The target is an FMN-binding domain-containing protein from Amedibacterium intestinale.

Target sequence: MEGSAQVTQDNGEITTAKVILKDNKIQEVSIDETVADVDKTKKQLQNSYGMKQASSIGKEWYEQVLFFEDYVKTHGIENIKTDEKGKSVNEDLKTGCTIRVDTFIEAIKQAEMDAKNKK

Starting nanobody, numbered sequentially along the chain: QVQLVESGGGLVQAGGSLRLSCAASGALSSFNYVTWFRQAPGKEREFVAAVHEDLDEGTYLPSVKGRFTISRDNAKNTVYLQMSSLKPEDTAVYYCGGQVLSRRTGGEPVTYWGQGTQVTVSS

Predicted structure:
């Protein structure tokens, strides 16, 4: 079952989640996000998005999102806890993803609902 | 074109504090990240601190972590570097910089630098 959803952040940037579900579990997940006034997404920009230099773990936005996607495929989203700024407090997830993930989780929940409603 | 102008440098005794300011002529909110570098006489330019708009905390040169804090105030179009517990080895010209990423730049990142402000820490 395939599903998709978009979440619009307060700054107008849009998070898109796409999921493939099997037996009510996330088999595949893809997260991407728009950048204001740019025709490319954060994944499309790769290192040109410019986060790597400022990251405490030395990882670009797209690298952290790929780590998050892999984490979700293995662990699901149910046990991911976030602080008041939306960053994960799970120590294993923080090794590869220190960016805000609460909007990713929300978009995934909506994409799961979309997948279930379609088929 | 965006210009960055540093101020707040000067002479200070070891153990003292300074706050550097970097005024942007355009909207600072258009910068995806902001940074401070420094260059001491006879040395290469050295990274000091950076913060990205998607991150809450900055990343720091290990020797200044815990003593320096980078911040940005988009409403005032100003980047700050709060420096405390200053040491003679912190003596350098400090440069503010940042990267703009927009449709106007053709989707390619453009880096801007200020002209620098001198910080001198006496023993």
């Amino acid at each position: 079952m395939e599903g998709s959803a978009q979440v619009t952040q307060d700054n107008g940037e849009i998070t898109t989640a796409k999921v493939i579900l099997k037996d009510n579990k996330i088999q595949e997940v893809s997260i991407d996000e728009t950048v204001a006034d740019v025709d490319k997404t954060k994944k499309q920009l790769q290192n040109s998005y410019g986060m790597k230099q400022a990251s405490s773990i030395g990882k670009e936005w797209y690298e952290q999102v790929l780590f998050f996607e892999d984490y979700v495929k293995t662990h699901g989203i149910e046990n991911i806890k976030t602080d008041e700024k939306g960053k994960s407090v799970n120590e294993d997830l923080k090794t590869g993803c220190t960016i805000r993930v609460d909007t990713f989780i929300e978009a995934i929940k909506q994409a799961e609902m979309d997948a279930k409603n379609k088929k | 074109q965006v210009q960055l102008v540093e101020s707040g440098g000067g002479l200070v005794q070891a153990g003292g504090s300074l706050r550097l300011s970097c005024a942007a002529s355009g909207a600072l909110s258009s910068f995806n990240y902001v940074t401070w570098f420094r260059q001491a006489p006879g040395k290469e330019r050295e990274f000091v601190a950076a913060v990205h708009e998607d991150l809450d905390e900055g990343t720091y040169l290990p020797s200044v972590k815990g003593r320096f804090t980078i911040s940005r105030d988009n409403a005032k179009n100003t980047v700050y570097l709060q420096m405390s517990s200053l040491k003679p080895e912190d003596t350098a010209v400090y440069y503010c910089g940042g990267q703009v990423l927009s449709r106007r730049t053709g989707g390619e990142p453009v880096t801007y630098w200020g002209q620098g402000t001198q910080v001198t820490v006496s023993s």

All structures and binding outcomes here are computed predictions, and none was tested by experiment.

## Variant 1: P109V

After P109V, in CDR3, the binder was predicted to bind about as before. Proline rested against the target's S48, and valine did the same. One small nonpolar side chain apparently stood in for another, and the starting design remained the incumbent, the best design so far.

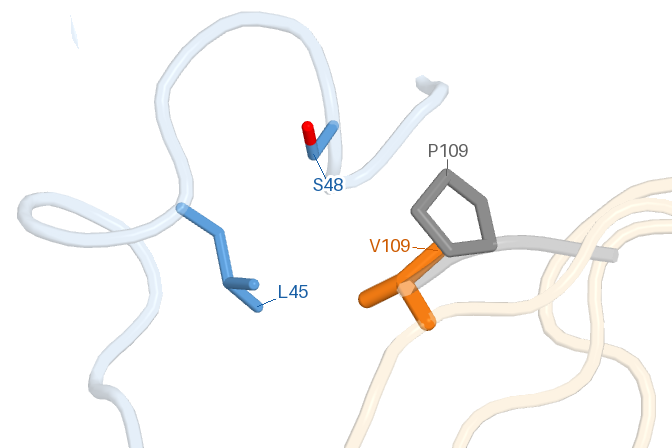
P109V, with the old side chain in gray, the new one in orange, and target residues L45 and S48 in blue. Here and below, any dashes link polar atoms that lie close in one sampled model; the description keeps to bonds found in a majority of the models.

## Variant 2: D56S

With D56S in CDR2, the binder was expected to bind less strongly. The aspartate had lain against the target's K85 and K87, forming a salt bridge with K87. The serine variant could not be placed reliably on the target, so its contacts are unknown, but losing a negative charge beside these lysines is a plausible cause. D56 stayed.

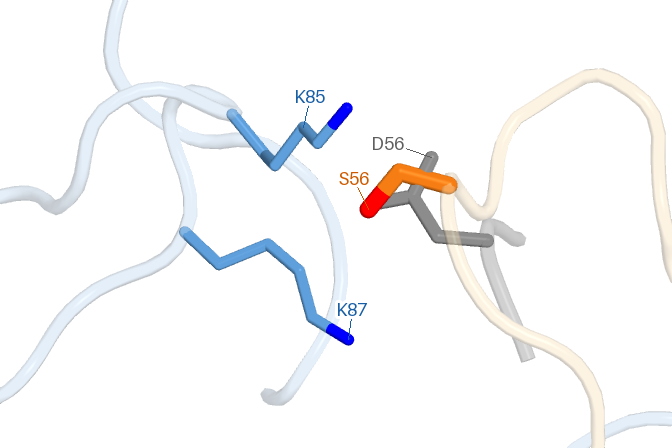
D56S, shown with target residues K85 and K87.

## Variant 3: E53R

The next edit was E53R, also in CDR2, and the outcome was a large improvement in predicted binding. Glutamate had put a negative charge close to the target's E13. Arginine formed a salt bridge with E13 instead and added a hydrogen bond to the target's Y49. The binder's D54 also ceased to sit near E13.

Turning repulsion into attraction probably explains the gain, even though the arginine lay near the target's positive K42. This variant became the incumbent.

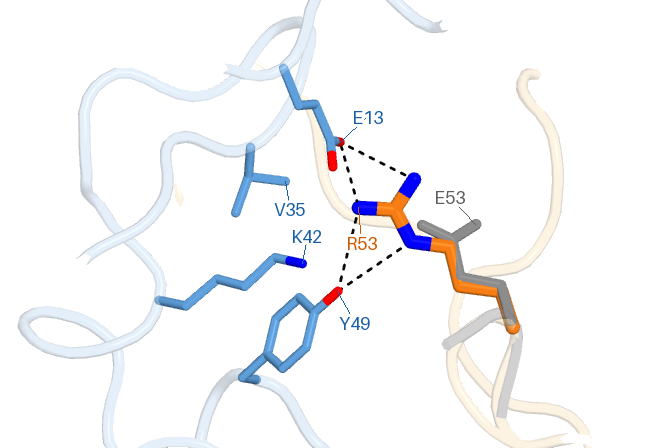
E53R among target residues E13, V35, K42 and Y49.

## Variant 4: L55Y

L55Y weakened predicted binding. In the incumbent, this CDR2 leucine nestled against the target's M51, A54 and S55. Tyrosine left A54, reached T98 and I99, and hydrogen-bonded to S55, Q64 and T98.

Meanwhile, the binder's H52 and T59 lost their hydrogen bonds to the target backbone at Y49 and A54. The bulky ring may have gained its contacts by displacing its neighbors. Leucine was kept.

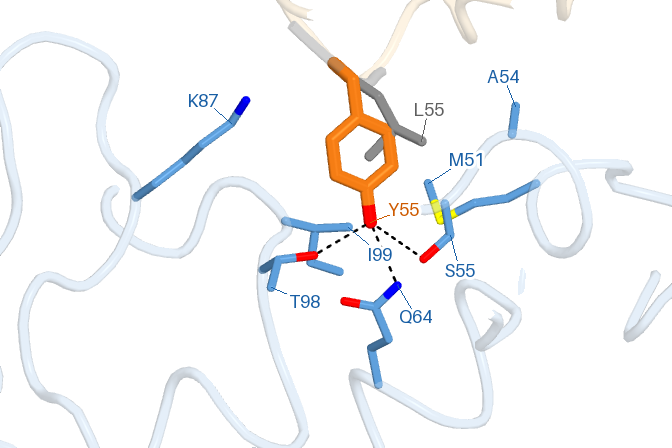
L55Y with target residues including M51, A54, S55, Q64 and T98.

## Variant 5: L101F

The L101F variant came out on par with the incumbent in predicted binding. Leucine at this CDR3 position leaned on the target's Y49, while phenylalanine also reached V35, V38 and L45. However, the backbone hydrogen bond between the binder's R103 and the target's D37 disappeared, perhaps cancelling the benefit of broader hydrophobic contact. The edit was not carried forward.

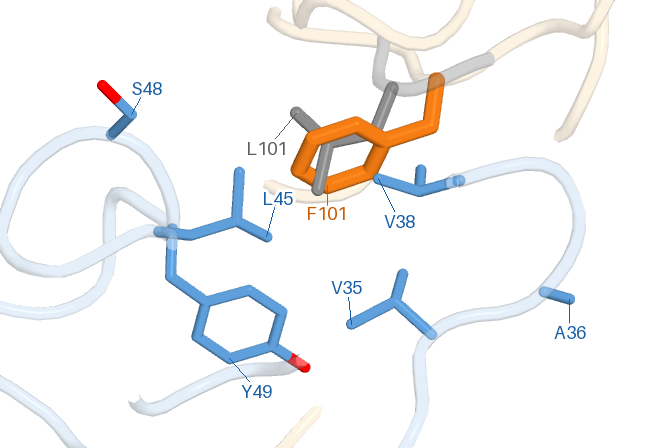
L101F with target residues including V35, V38, L45 and Y49.

## Variant 6: Y33S/D54P/P109L

The affinity of Y33S/D54P/P109L was estimated to be far lower than the incumbent's. In CDR1, Y33 had covered the target's G50, Q53 and A54, whereas serine only grazed G50. In CDR2, proline gave up D54's salt bridge to the target's K42 and hydrogen bond to Y49. In CDR3, the new leucine met the target's V38 and Y49 in place of S48.

The binder's R53 and L101 also lost their hold on Y49. Disruption around that tyrosine is a likely cause, though the blame cannot be assigned to one edit. All were dropped.

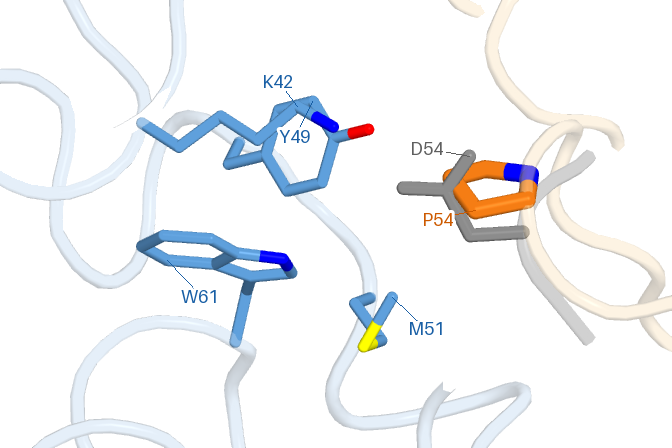
D54P beside target residues K42, Y49, M51 and W61.

## Variant 7: H52Q

After H52Q, in CDR2, the binder was predicted to bind much more loosely. Both side chains lay against the target's Y49 and M51, and both hydrogen-bonded to Y49, but histidine's bond went specifically to the backbone. The binder also lost Y33's contact with the target's Q53 and E108's salt bridge to its K40.

The rigid histidine ring may set a geometry that flexible glutamine cannot hold. H52 stayed.

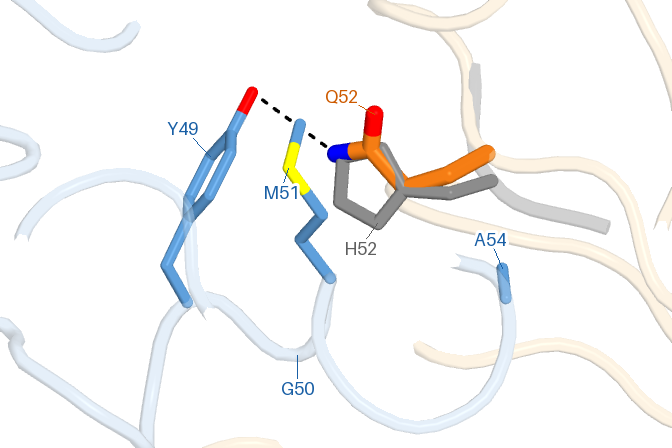
H52Q beside target residues Y49, G50, M51 and A54.

## Variant 8: Y33L

Bearing Y33L in CDR1, the binder was predicted to bind more strongly. Tyrosine had touched the target's G50, Q53 and A54, while leucine kept only Q53. The binder's T59 shifted its hydrogen bond from the backbone of the target's A54 to that of Q53 and settled against S55, although the binder's E108 lost its salt bridge to K40.

A smaller side chain that was still hydrophobic may have let CDR2 seat better. Y33L joined E53R in the incumbent.

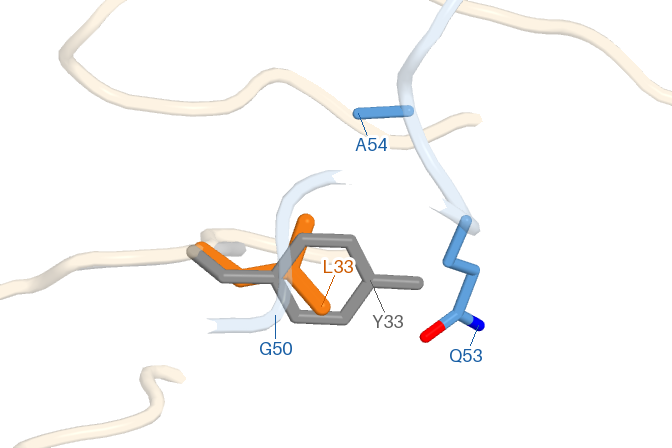
Y33L with target residues G50, Q53 and A54.

## Variant 9: V51Y

The binder next received V51Y in CDR2, with no appreciable change in computed binding. Valine and tyrosine alike only brushed the target's A54. Nearby, the binder's E57 gained a salt bridge to the target's K87, while D56 lost its bridge to K85. These and other indirect shifts seem to have balanced out, and valine was retained.

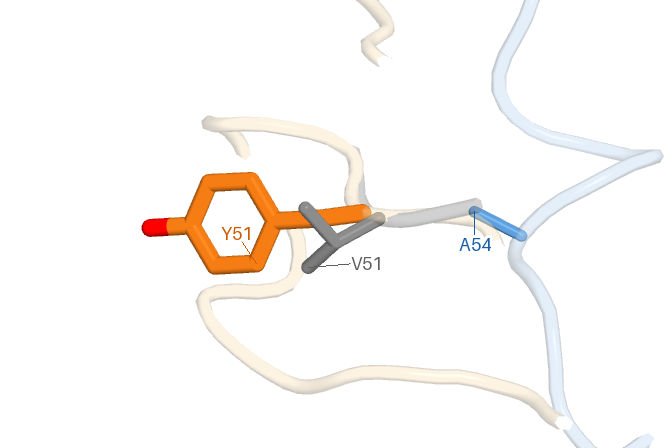
V51Y, shown with target residue A54.

## Variant 10: L55R

L55R weakened modelled binding. Arginine kept leucine's contact with the target's M51 and hydrogen-bonded to T98, but it left A54 and S55 and brought a positive charge close to K87. Repulsion may have contributed, though the similar result with uncharged tyrosine suggests that size matters at this CDR2 site too. The incumbent stood.

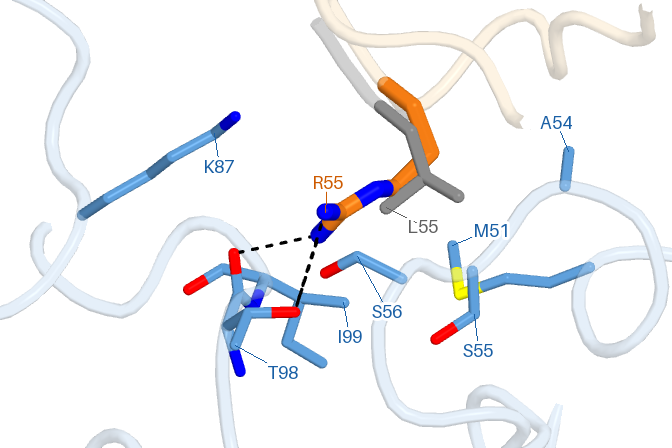
L55R with target residues including M51, A54, S55, K87 and T98.

## Variant 11: N32M/Q99H/P109K

For N32M/Q99H/P109K, the prediction was binding on par with the incumbent. Methionine in CDR1 lay against the target's Y49, just as asparagine had. In CDR3, Q99 and P109 had only skimmed the target around S48, and their replacements made no lasting contact. There was apparently little to lose at these peripheral positions, and none of the edits was kept.

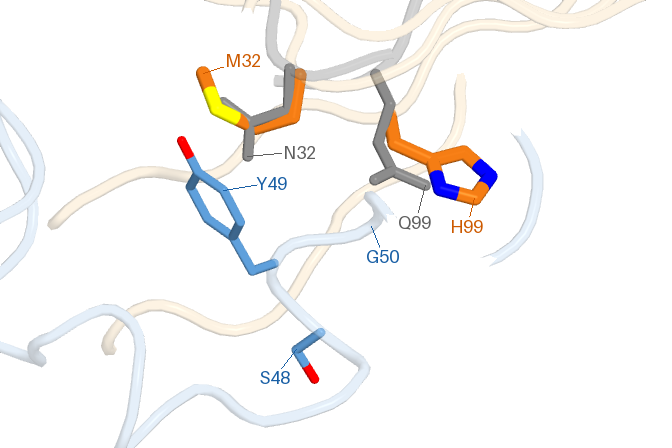
Q99H and N32M with target residues S48, Y49 and G50.

## Variant 12: H52Y/R103K/G106R

The estimated affinity of H52Y/R103K/G106R was far below the incumbent's. Each edit touched a residue that had been hydrogen-bonded to the target: H52 in CDR2 to Y49, and R103 and G106 in CDR3 to D37 and K40, respectively. R103 had also formed a salt bridge with the target's D39.

No dependable binding arrangement emerged, so there were no new contacts to interpret. The H52Q result makes H52Y a suspect, but this variant did not isolate it. The incumbent was unchanged.

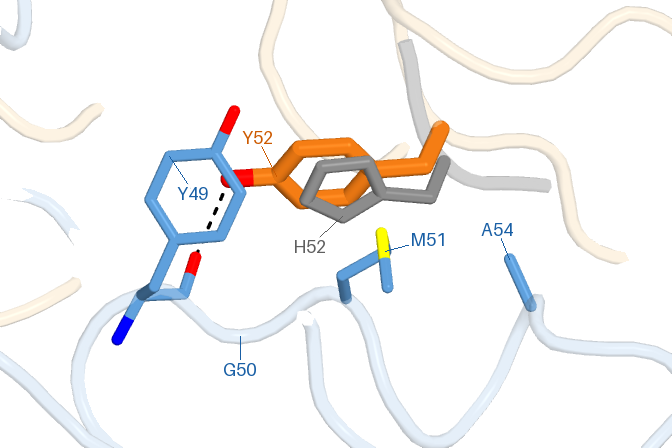
H52Y, shown with target residues Y49, G50, M51 and A54.

## Variant 13: L55V

After L55V, the binder was expected to bind much as before. Valine still met the target's M51 and A54, though it no longer reached S55. Set beside the tyrosine and arginine results, this suggests that the site suits a modest aliphatic side chain, with some latitude in length. Leucine stayed.

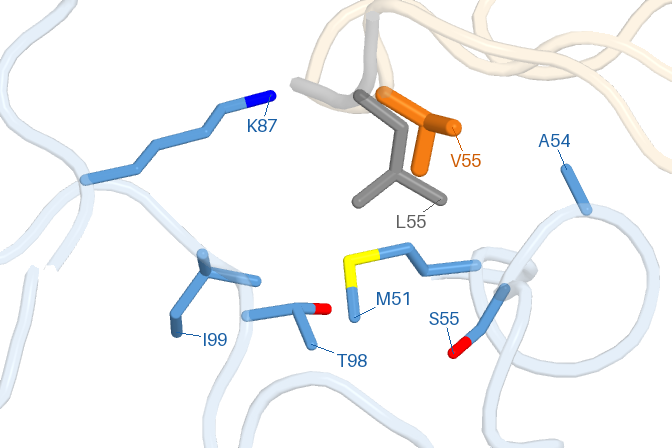
L55V with target residues including M51, A54 and S55.

## Variant 14: R53K

Carrying R53K, the binder bound with essentially unchanged predicted strength. Lysine reproduced arginine's salt bridge to the target's E13, its hydrogen bond to Y49 and its closeness to K42. The earlier gain at this position therefore probably depended on a long, positive side chain more than on arginine's particular shape. The incumbent kept R53.

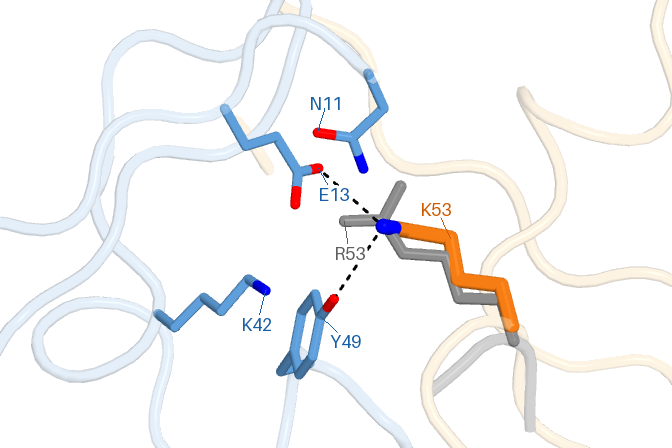
R53K among target residues N11, E13, K42 and Y49.

## Variant 15: S30R/N32H/E108R

The edits S30R/N32H/E108R were made together, and predicted binding improved. Histidine took over asparagine's contact with the target's Y49. Binder positions 30 in CDR1 and 108 in CDR3 had no persistent contact with the target, before or after.

The contacts do not explain this gain. The added positive charge might have helped at longer range, since the site includes the target's acidic E13, D37 and D39, but that is conjecture. All three edits entered the incumbent.

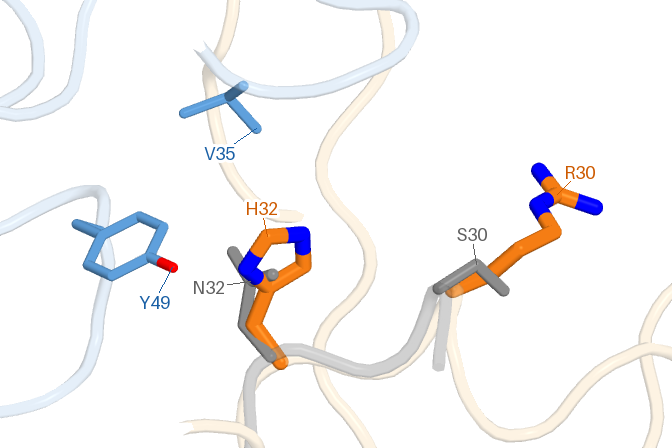
N32H and S30R with target residues V35 and Y49.

## Variant 16: R53H/L101R/R103G

R53H/L101R/R103G sharply weakened predicted binding. In CDR2, histidine offered the target's E13 only a hydrogen bond in place of a salt bridge. In CDR3, glycine preserved the backbone hydrogen bond to the target's D37 but had no side chain to pair with D39.

The new R101 hydrogen-bonded to the target backbone at S48 and Y49, while the binder's H52 lost its own bond to Y49. Losing that bond along with the salt bridges plausibly outweighed the gains, though the edits' shares are unknown. None was kept.

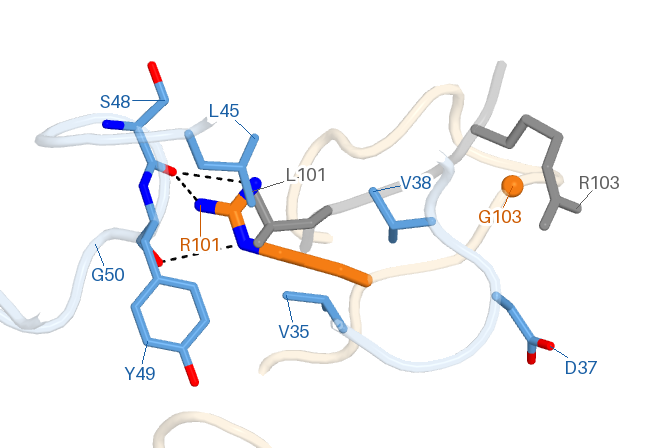
L101R and R103G with target residues including D37, S48 and Y49.

## Variant 17: H32F/T59Q/R103E

The H32F/T59Q/R103E variant was computed to bind more loosely than the incumbent. Phenylalanine in CDR1 stayed on the target's Y49 and also reached V35. Glutamine in CDR2 lost T59's hydrogen bond to the backbone of the target's Q53. In CDR3, glutamate kept the backbone bond to the target's D37 but faced D39 with a like charge where there had been a salt bridge.

Either the charge reversal or the lost hydrogen bond could account for the decline. The incumbent held.

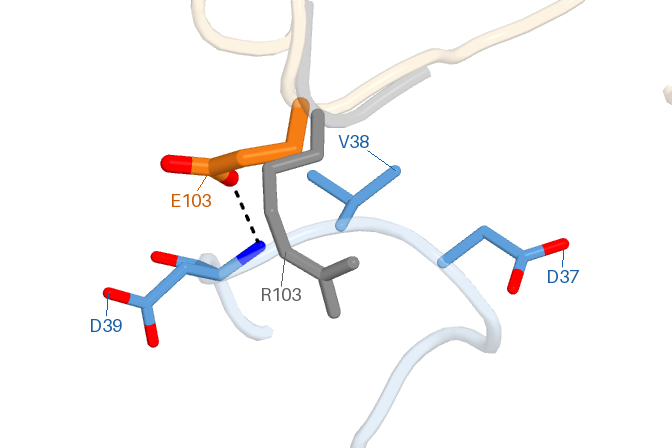
R103E beside target residues D37, V38 and D39.

## Variant 18: H32N

The affinity of H32N, which restored the original CDR1 residue, was estimated to be close to the incumbent's. Histidine had rested on the target's Y49, while asparagine made only glancing contact. Since undoing N32H mattered so little, the gain in variant 15 probably came from S30R, E108R or both. H32 was retained.

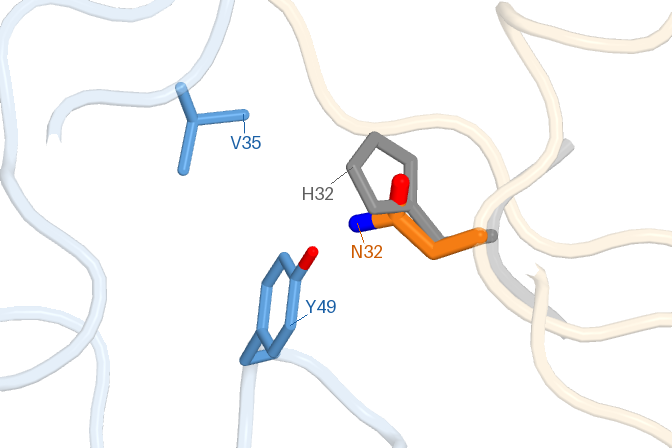
H32N with target residues V35 and Y49.

## What the predictions favor

The best design overall was variant 15, which carried S30R/N32H/Y33L/E53R/E108R relative to the start. It was predicted to bind far better than the starting nanobody, with a confidently modelled interface.

Final sequence: QVQLVESGGGLVQAGGSLRLSCAASGALSRFHLVTWFRQAPGKEREFVAAVHRDLDEGTYLPSVKGRFTISRDNAKNTVYLQMSSLKPEDTAVYYCGGQVLSRRTGGRPVTYWGQGTQVTVSS

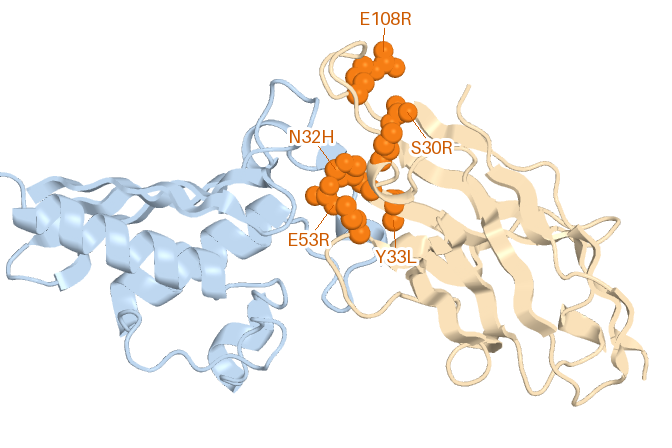
The final complex, with the target in pale blue, the binder in pale orange, and side chains that differ from the start as orange spheres.

The predictions favor a binder whose CDR2 surrounds the target's Y49 and M51 and matches the charges nearby. Binder position 53 does best with arginine or lysine facing the target's E13, and position 56 with aspartate facing K85 and K87. Histidine is favored at 52, where it bonds to the backbone of the target's Y49, and leucine or valine at 55, against M51 and A54. In CDR1, leucine is preferred to tyrosine at 33.

The models also support keeping the binder's D54 against the target's K42, T59 against the Q53 backbone and R103 against D39, although these were changed only in combination with other edits. Extra positive charge at binder position 30, 108 or both appears helpful, while positions 32, 51 and 109 seem tolerant.

The changes to avoid are like charges facing each other, large side chains at binder position 55, and replacements for H52 or D56. Extra contacts brought no predicted benefit at 55 or 101 when they came at the cost of existing hydrogen bonds to the target's backbone.